The target is VicR, an OmpR-family two-component response regulator from an unclassified Enterococcus.

Target sequence: MFNITIISNNCGTNRKYIHEIKSVGFKVNILSKMDEFERTELSKMSSDVVIIEESGSEDFFNTCELIMKIRRSSNTFIWVMAEKDIRKQKNLYFDLGADGVAASEYEQEIAVQQMRNIVTHSMGYKQLKKEERQLSDQSVVLLPENQSIIVNSGDEIPLTRLEYQVVSALNENIGTALTHEEIYQIVWNKHPEEEKAVKYRVSNIIFHLRKKLKDDSQYIKTVRSKGYMVTE

Starting minibinder sequence: FDFPDVPEDEEVEYDPERGVTRYIFDLIDPDDPDLPDDPDALVVPVYAEDAPGYTPEQIARFFLARGAARVIVIRPN

Backbone model:
């Protein structure tokens, strides 16, 4: 039913989270991390989720390049699965376009459940989208159970958790520019740890949002010297 | 890894209150000289400790060659 591609240096299936993925009914394909890294273009595949597996600190630049390469060519969900604590790297991987990062065995188990929930919710909303498209005259529709957006009766666009939370914050404040700090506080629900990084974390999410919106990217407006805004 | 020689401009910012030094690298693009200040451009903040054994310049060149307009390498004092 749903396909997961794992990019890894370990082609075996003896890792606990891979067993869990298979047990919930996902089809798993494992590709060599080194082979995919050396390609000028990723293997063409119809996958619902791509998992980039890390086994050590030597993987850092490989993971970064794979995230950036995948994001240039697709809007597929990207998870990074690491056995080590990579808490500082989590923010960077999200900045580059990852949708999830699991930095421990415990977080890997949670990530499998998150993937299952995304799949289940997206199936329910396809029928509602058809009916809503016919009857709606709204310019923007947010679909929280799918983590997706529809703009101007266009296609349903799946978002990451962070992208969805940012656009939801903007959409709750139509016509008002939210600063980077205001968006950060709403989405991360904590005080900024580093003021410059906060601005870039928010602006990087907006960057990926606009790329996903393509011709409708004007839905999110930059208000110079203030932040970001959506208008009706 | 390929760390190509991209055209870039470096600025160093000391932050003693947070105990870090930030190395700020801006991509030089003659067709878009304001690109690093574009609020919609990709900016990559990266901790130097995530890439041990590499200089801030090497780290920045990796990301600038791959689509970043600005890279901020964060290094403890």
């Amino acid at each position: 039913m749903f396909n997961i591609t794992i990019i890894s240096n370990n082609c075996g299936t003896n890792r606990k989270y891979i067993h869990e993925i298979k047990s919930v009914g996902f089809k798993v394909n494992i590709l060599s991390k080194m082979d995919e890294f050396e390609r000028t273009e990723l293997s063409k595949m119809s996958s619902d989720v791509v998992i980039i597996e890390e086994s050590g600190s030597e993987d850092f630049f490989n993971t970064c390049e794979l995230i950036m390469k995948i994001r240039r060519s697709s809007n597929t969900f990207i998870w990074v699965m690491a056995e080590k604590d990579i808490r500082k790297q989590k923010n960077l991987y999200f900045d580059l376009g990852a949708d999830g990062v699991a930095a421990s065995e415990y977080e890997q188990e949670i990530a499998v459940q998150q993937m299952r929930n995304i799949v289940t919710h997206s199936m329910g909303y396809k029928q509602l989208k058809k009916e809503e498209r016919q009857l709606s005259d709204q310019s923007v529709v947010l679909l929280p159970e799918n983590q997706s957006i529809i703009v101007n009766s266009g296609d349903e666009i799946p978002l990451t958790r962070l992208e969805y939370q940012v656009v939801s914050a903007l959409n709750e404040n139509i016509g008002t520019a939210l600063t980077h700090e205001e968006i950060y506080q709403i989405v991360w629900n904590k005080h900024p740890e580093e003021e410059k990084a906060v601005k870039y974390r928010v602006s990087n999410i907006i960057f990926h949002l606009r790329k996903k919106l393509k011709d409708d990217s004007q839905y999110i407006k930059t208000v110079r010297s203030k932040g970001y805004m959506v208008t009706e | 890894f390929d760390f190509p020689d991209v055209p870039e401009d470096e600025e160093v910012e000391y932050d003693p209150e947070r105990g870090v030094t930030r190395y700020i690298f801006d991509l030089i693009d003659p067709d878009d000289p304001d690109l690093p200040d574009d609020p919609d451009a990709l900016v990559v903040p990266v901790y130097a400790e995530d890439a041990p054994g590499y200089t801030p310049e090497q780290i920045a060149r990796f990301f600038l060659a791959r689509g970043a307009a600005r890279v901020i390498v964060i290094r403890p004092n």

Every structure and binding change described here is a computational prediction, not an observation.

Q: Say we engineer L42V into the binder. Is the prediction a gain, a loss, or no real change in binding?

A: A loss, so we keep the starting design. The binder's loop residue L42 rests against target F207, whereas valine only grazes target N204. The shorter side chain probably cannot reach the aromatic ring.

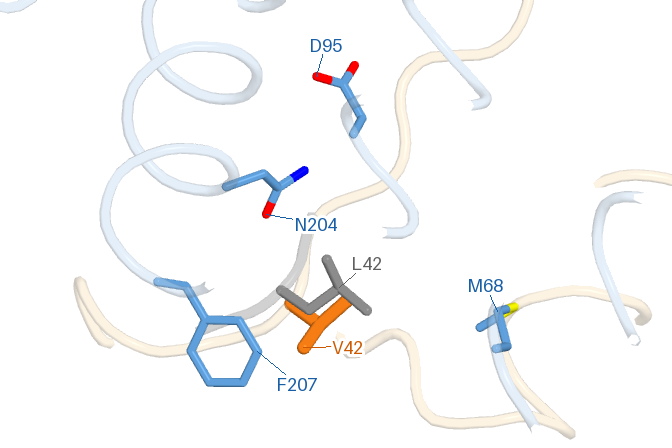
L42V, with the old side chain in gray, the new one in orange, and target M68, D95, N204 and F207 in blue. Dashes in these pictures mark polar contacts in a single prediction; a bond that most other predictions lack is treated as absent in the text.

Q: Does I59T, in the binder's helix, tend to improve or spoil predicted binding?

A: It seems to do neither, and I59 stays. Threonine sits more snugly against target F61, but binder A51 loses target F60, so the effects may cancel.

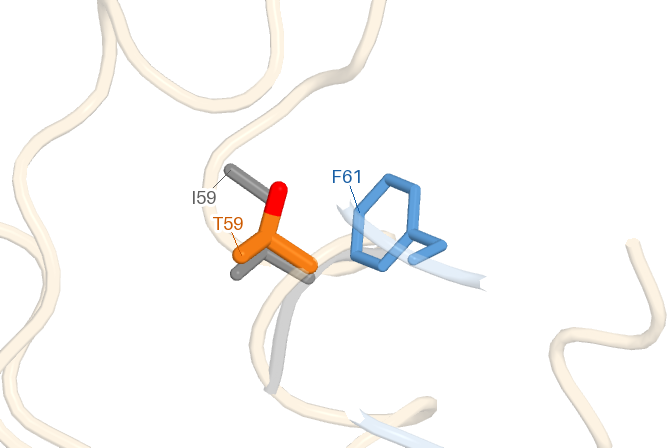
I59T beside target F61.

Q: Would the F1V/D50N mutant hurt the binder's modelled grip?

A: No, it would improve it, giving us the best design so far. In the binder's loops, V1 keeps target F61 but gives up F37 and N62, while N50 touches target F60 and Q89 just as aspartate does. These contacts don't explain the gain, and neither edit can claim it alone.

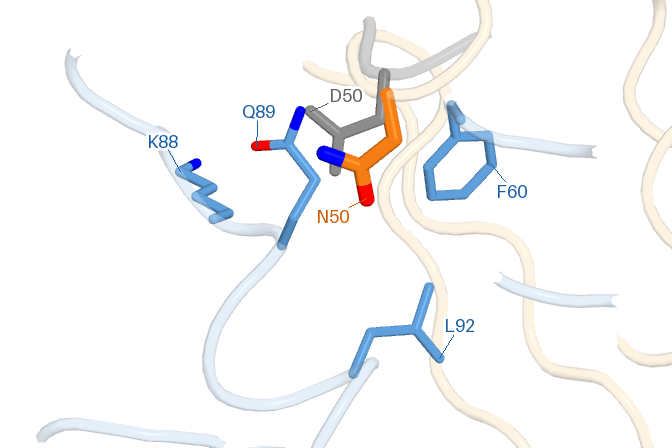
D50N among target F60, K88, Q89 and L92.

Q: Suppose we add P39A/V46R. Predicted gain, loss, or no real change?

A: A large loss, and both edits are dropped. Binder position 39 lets go of target T222, position 46 leaves target F60 and L92, and the binder shifts. A charged arginine plausibly suits that greasy patch poorly, though the edits aren't separated.

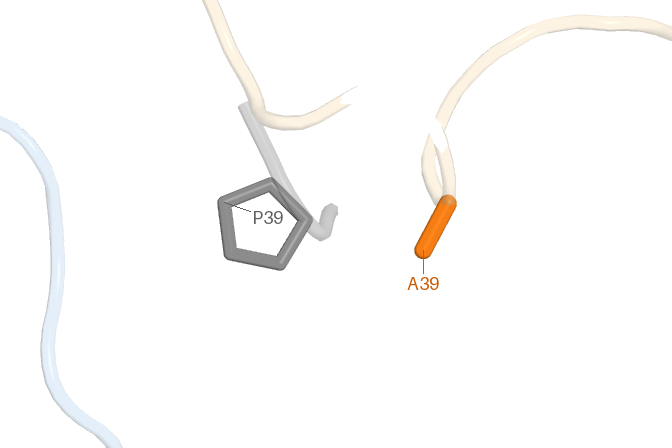
P39A, with the earlier binder overlaid on the mutant's pose.

Q: Is P39S expected to improve or spoil binding?

A: To improve it, so serine joins the best design so far. The binder's loop proline leans on target T222, while serine has no lasting partner in this model. Contacts leave the gain unexplained, although a more flexible, polar loop might help.

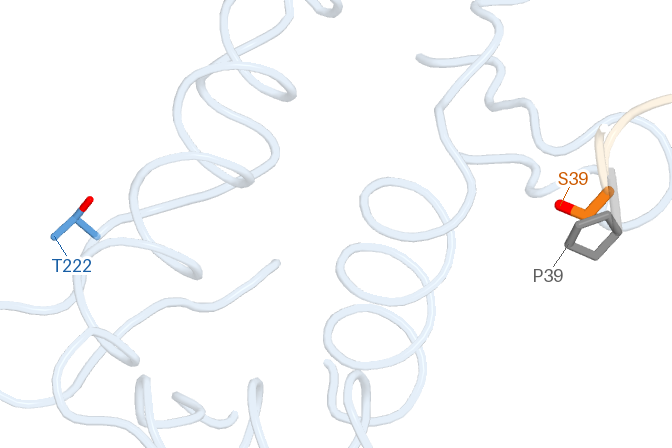
P39S near target T222.

Q: Would V1F weaken the computed hold on the target?

A: No, it should hold about steady, and V1 stays. Phenylalanine reaches beyond target F61 to F37, N62 and E65, and binder R18 gains a salt bridge to target E195. More contact need not mean a better design.

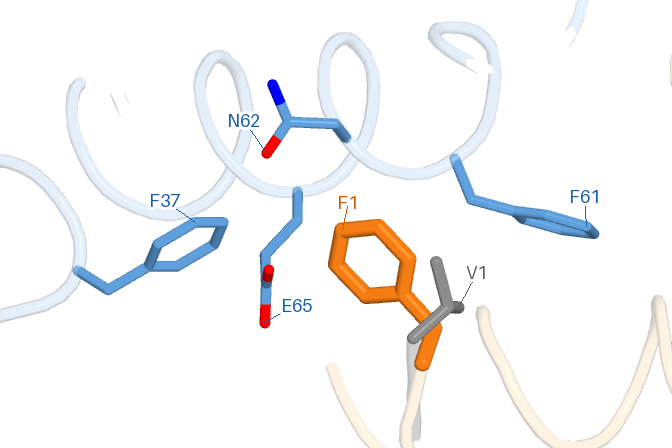
V1F overlaid with the earlier binder, beside target F37, F61, N62 and E65.

Q: Say we put P45I into the binder's third strand. Gain, loss, or no real change in predicted binding?

A: A gain, and we carry it forward. Proline only brushes target L92 and D95, whereas isoleucine nestles against target K196, A197 and Y200. That added nonpolar contact seems to outweigh binder V44 parting from target L96.

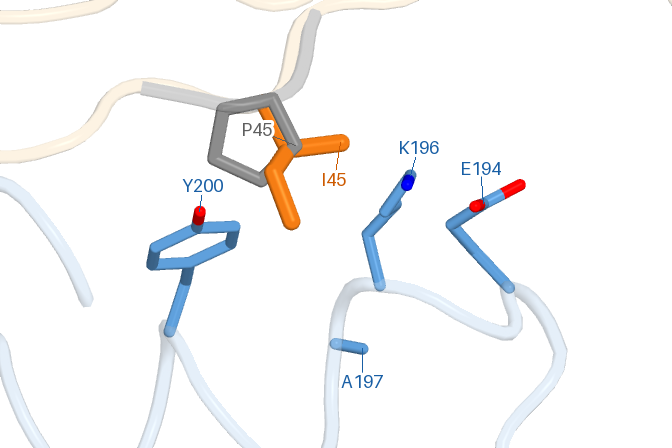
P45I overlaid with the earlier binder, beside target E194, K196, A197 and Y200.

Q: Can you tell me whether R18E/R75D improves or spoils modelled binding?

A: It spoils it badly, and neither edit stays. The binder's loop residue R18 loses its salt bridge to target E195, the binder moves, and its E13 separates from target K196. Position 75, in the binder's fourth strand, has no stable partner either way. Added negative charge near an acidic target patch may be responsible, but either edit could contribute.

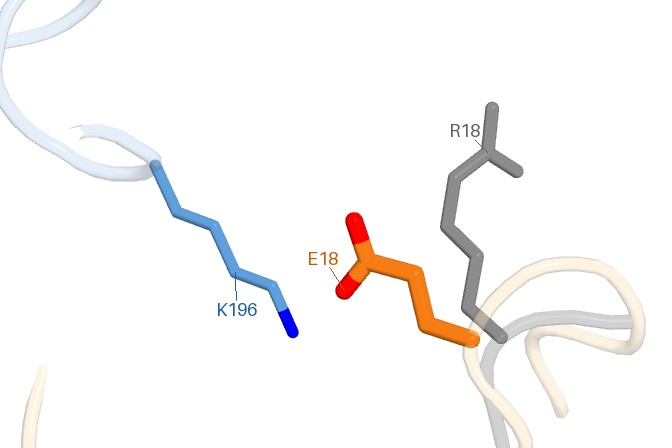
R18E overlaid with the earlier binder, near target K196.

Q: Would V1F/R18E hurt the predicted grip?

A: Yes, it would weaken it, so we discard the pair. Binder F1 adds contact with target N62, but E18 trades the bridge to target E195 for a position near the like-charged E194. Repulsion is a reasonable suspect, though this mutant doesn't isolate it.

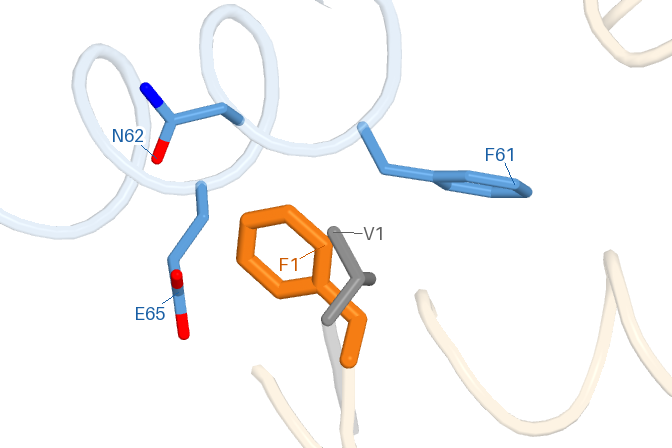
V1F beside target F61, N62 and E65.

Q: Suppose we make V1F alone on the best design so far, which now carries I45. Computed gain, loss, or no real change?

A: A loss, so valine remains. Phenylalanine adds target N62 and E65 to its contact with F61, which doesn't explain the decline. An edit that is neutral in one background can cost in another, so we cannot blame R18E alone for the previous mutant.

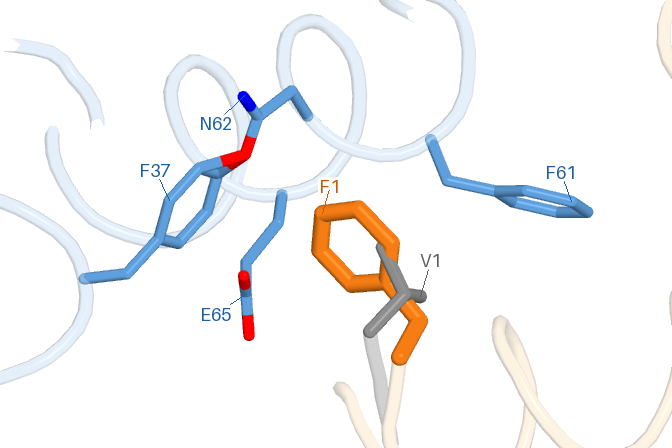
V1F among target F37, F61, N62 and E65.

Q: Should we expect D38N/F63N to improve or spoil binding?

A: To spoil it severely, and both are rejected. The mutant cannot be placed reliably on the target, so its contacts are unknown. Beforehand, binder D38 pairs with target K199, and the binder's helical F63 lies against target F60, C64, M68 and L96. Losing the charge, the hydrophobic anchor, or both could account for the result.

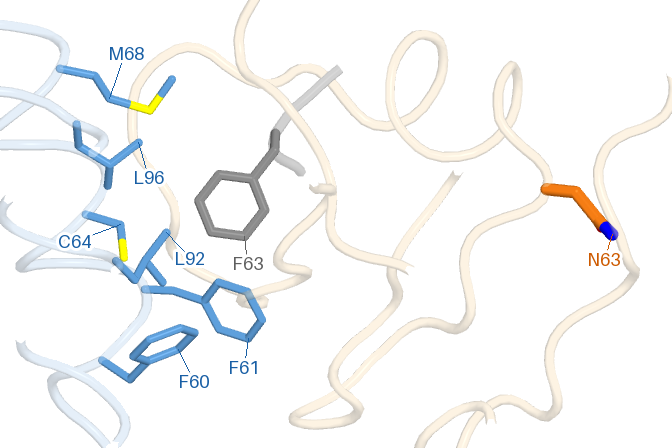
F63N laid onto the earlier design's pose, among target F60, F61, C64, M68, L92 and L96.

Q: Would E10G, in the binder's first strand, loosen its modelled hold?

A: Yes, it would, and E10 stays. Neither residue touches the target consistently, yet binder V1 and F3 both lose target F61. Glycine may make the strand less stable, with effects felt elsewhere.

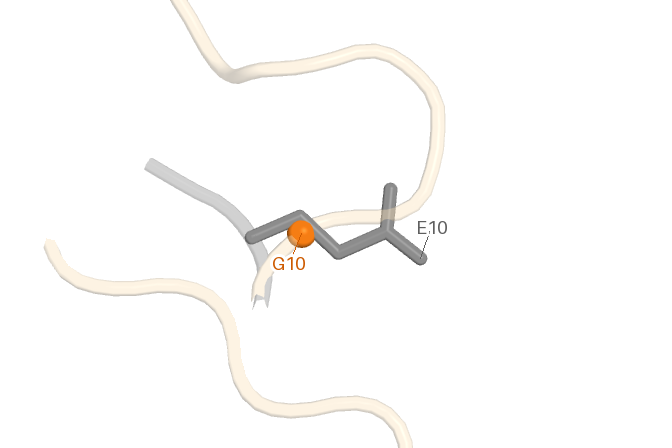
A close view of E10G in the binder.

Q: Say we engineer R70I into the binder's fourth strand. Predicted gain, loss, or no real change?

A: A loss, so we retain arginine. It donates a hydrogen bond to target Y200, while isoleucine finds no regular partner. The position appears to need arginine's reach and polar tip.

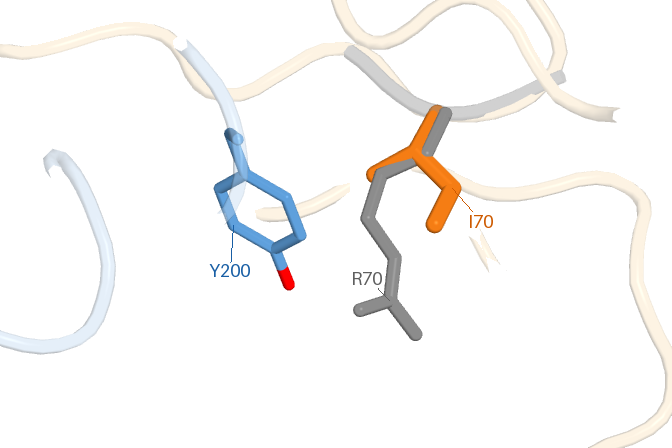
R70I near target Y200.

Q: Does L42F tend to improve or spoil computed binding?

A: It tends to spoil it, and leucine stays. Phenylalanine keeps target N204 and F207 and adds L96 and H208, but binder S39 loses target I206 and binder F63 loses target F60. Since valine also fares worse, leucine's size and shape seem to fit without disturbing other contacts.

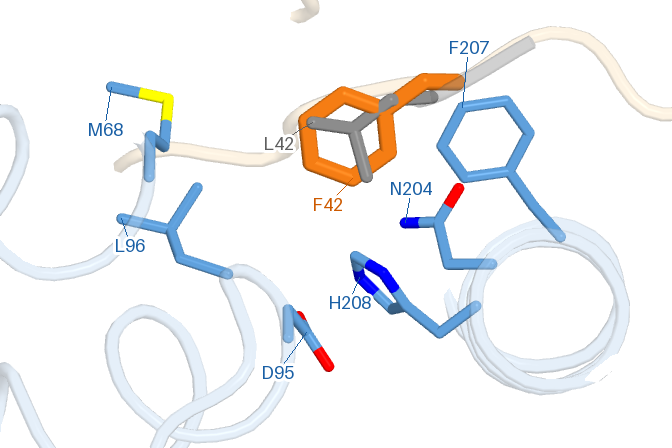
L42F among target M68, D95, L96, N204, F207 and H208.

Q: Would D38S hurt the binder's predicted grip?

A: Yes, it would weaken it, so D38 remains. This loop aspartate forms a salt bridge with target K199, whereas serine merely skims target S203 and Y228. The missing charge pair is the likely cost.

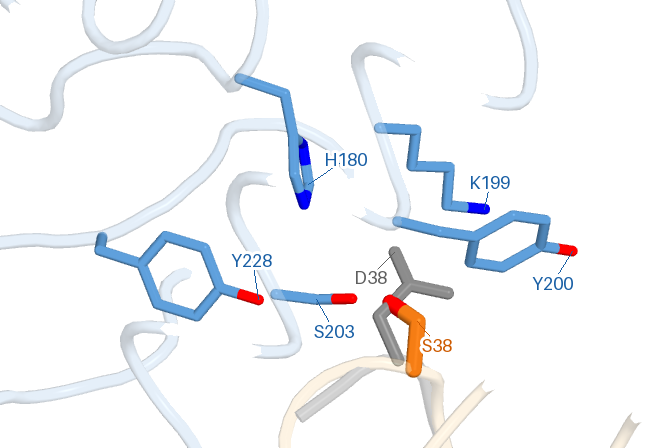
D38S near target H180, K199, Y200, S203 and Y228.

Q: Suppose we introduce I45V. Gain, loss, or no real change in modelled binding?

A: A loss, and we keep isoleucine. Valine still meets target Y200 but falls short of K196 and A197. As the comparison with proline also suggests, isoleucine's extra reach seems to matter.

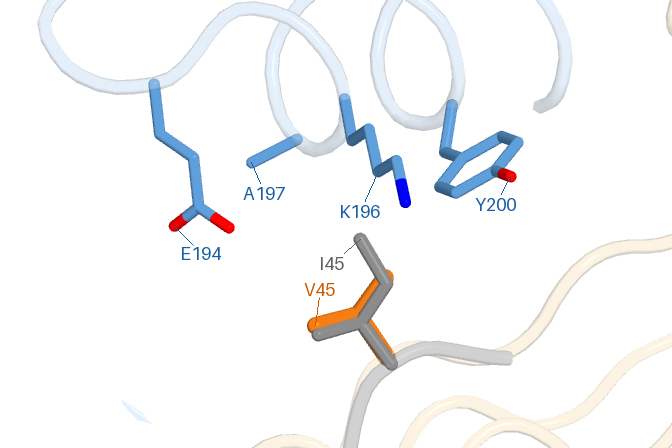
I45V beside target E194, K196, A197 and Y200.

The best design overall carries F1V/P39S/P45I/D50N. It is predicted to bind far better than the start, through a confidently modelled interface.

Final sequence: VDFPDVPEDEEVEYDPERGVTRYIFDLIDPDDPDLPDDSDALVVIVYAENAPGYTPEQIARFFLARGAARVIVIRPN

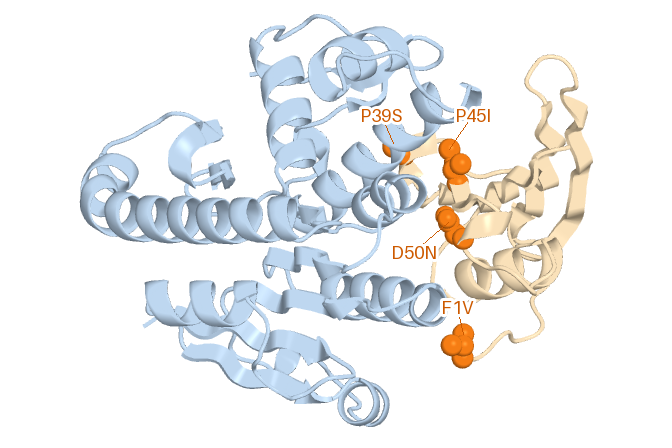
The final complex, with the target in pale blue, the binder in pale orange, and side chains that differ from the start as orange spheres.

So what does this target want? The predictions favor hydrophobic cover for target F60, F61, C64, M68, L92 and L96, supplied largely by binder V46, F62 and F63. They favor closely fitted aliphatic side chains too: isoleucine at binder position 45 against target K196, A197 and Y200, and leucine at 42 against target F207.

Around these, they favor polar partners: binder D38 for target K199, binder R70 for target Y200, and probably binder R18 and R22 for the target's acidic E194 and E195. Serine suits binder position 39, and in the final model it hydrogen-bonds to target R210 and T222. Binder V1 and N50 accompany these, beside target F61 and F60 respectively.

The predictions argue against shrinking binder position 45, resizing 42, putting glycine at 10, or adding bulk at 1 merely to touch more target. Less certainly, because the evidence comes from paired edits, they also discourage charged or polar residues at binder positions 46 and 63 and negative charge at 18.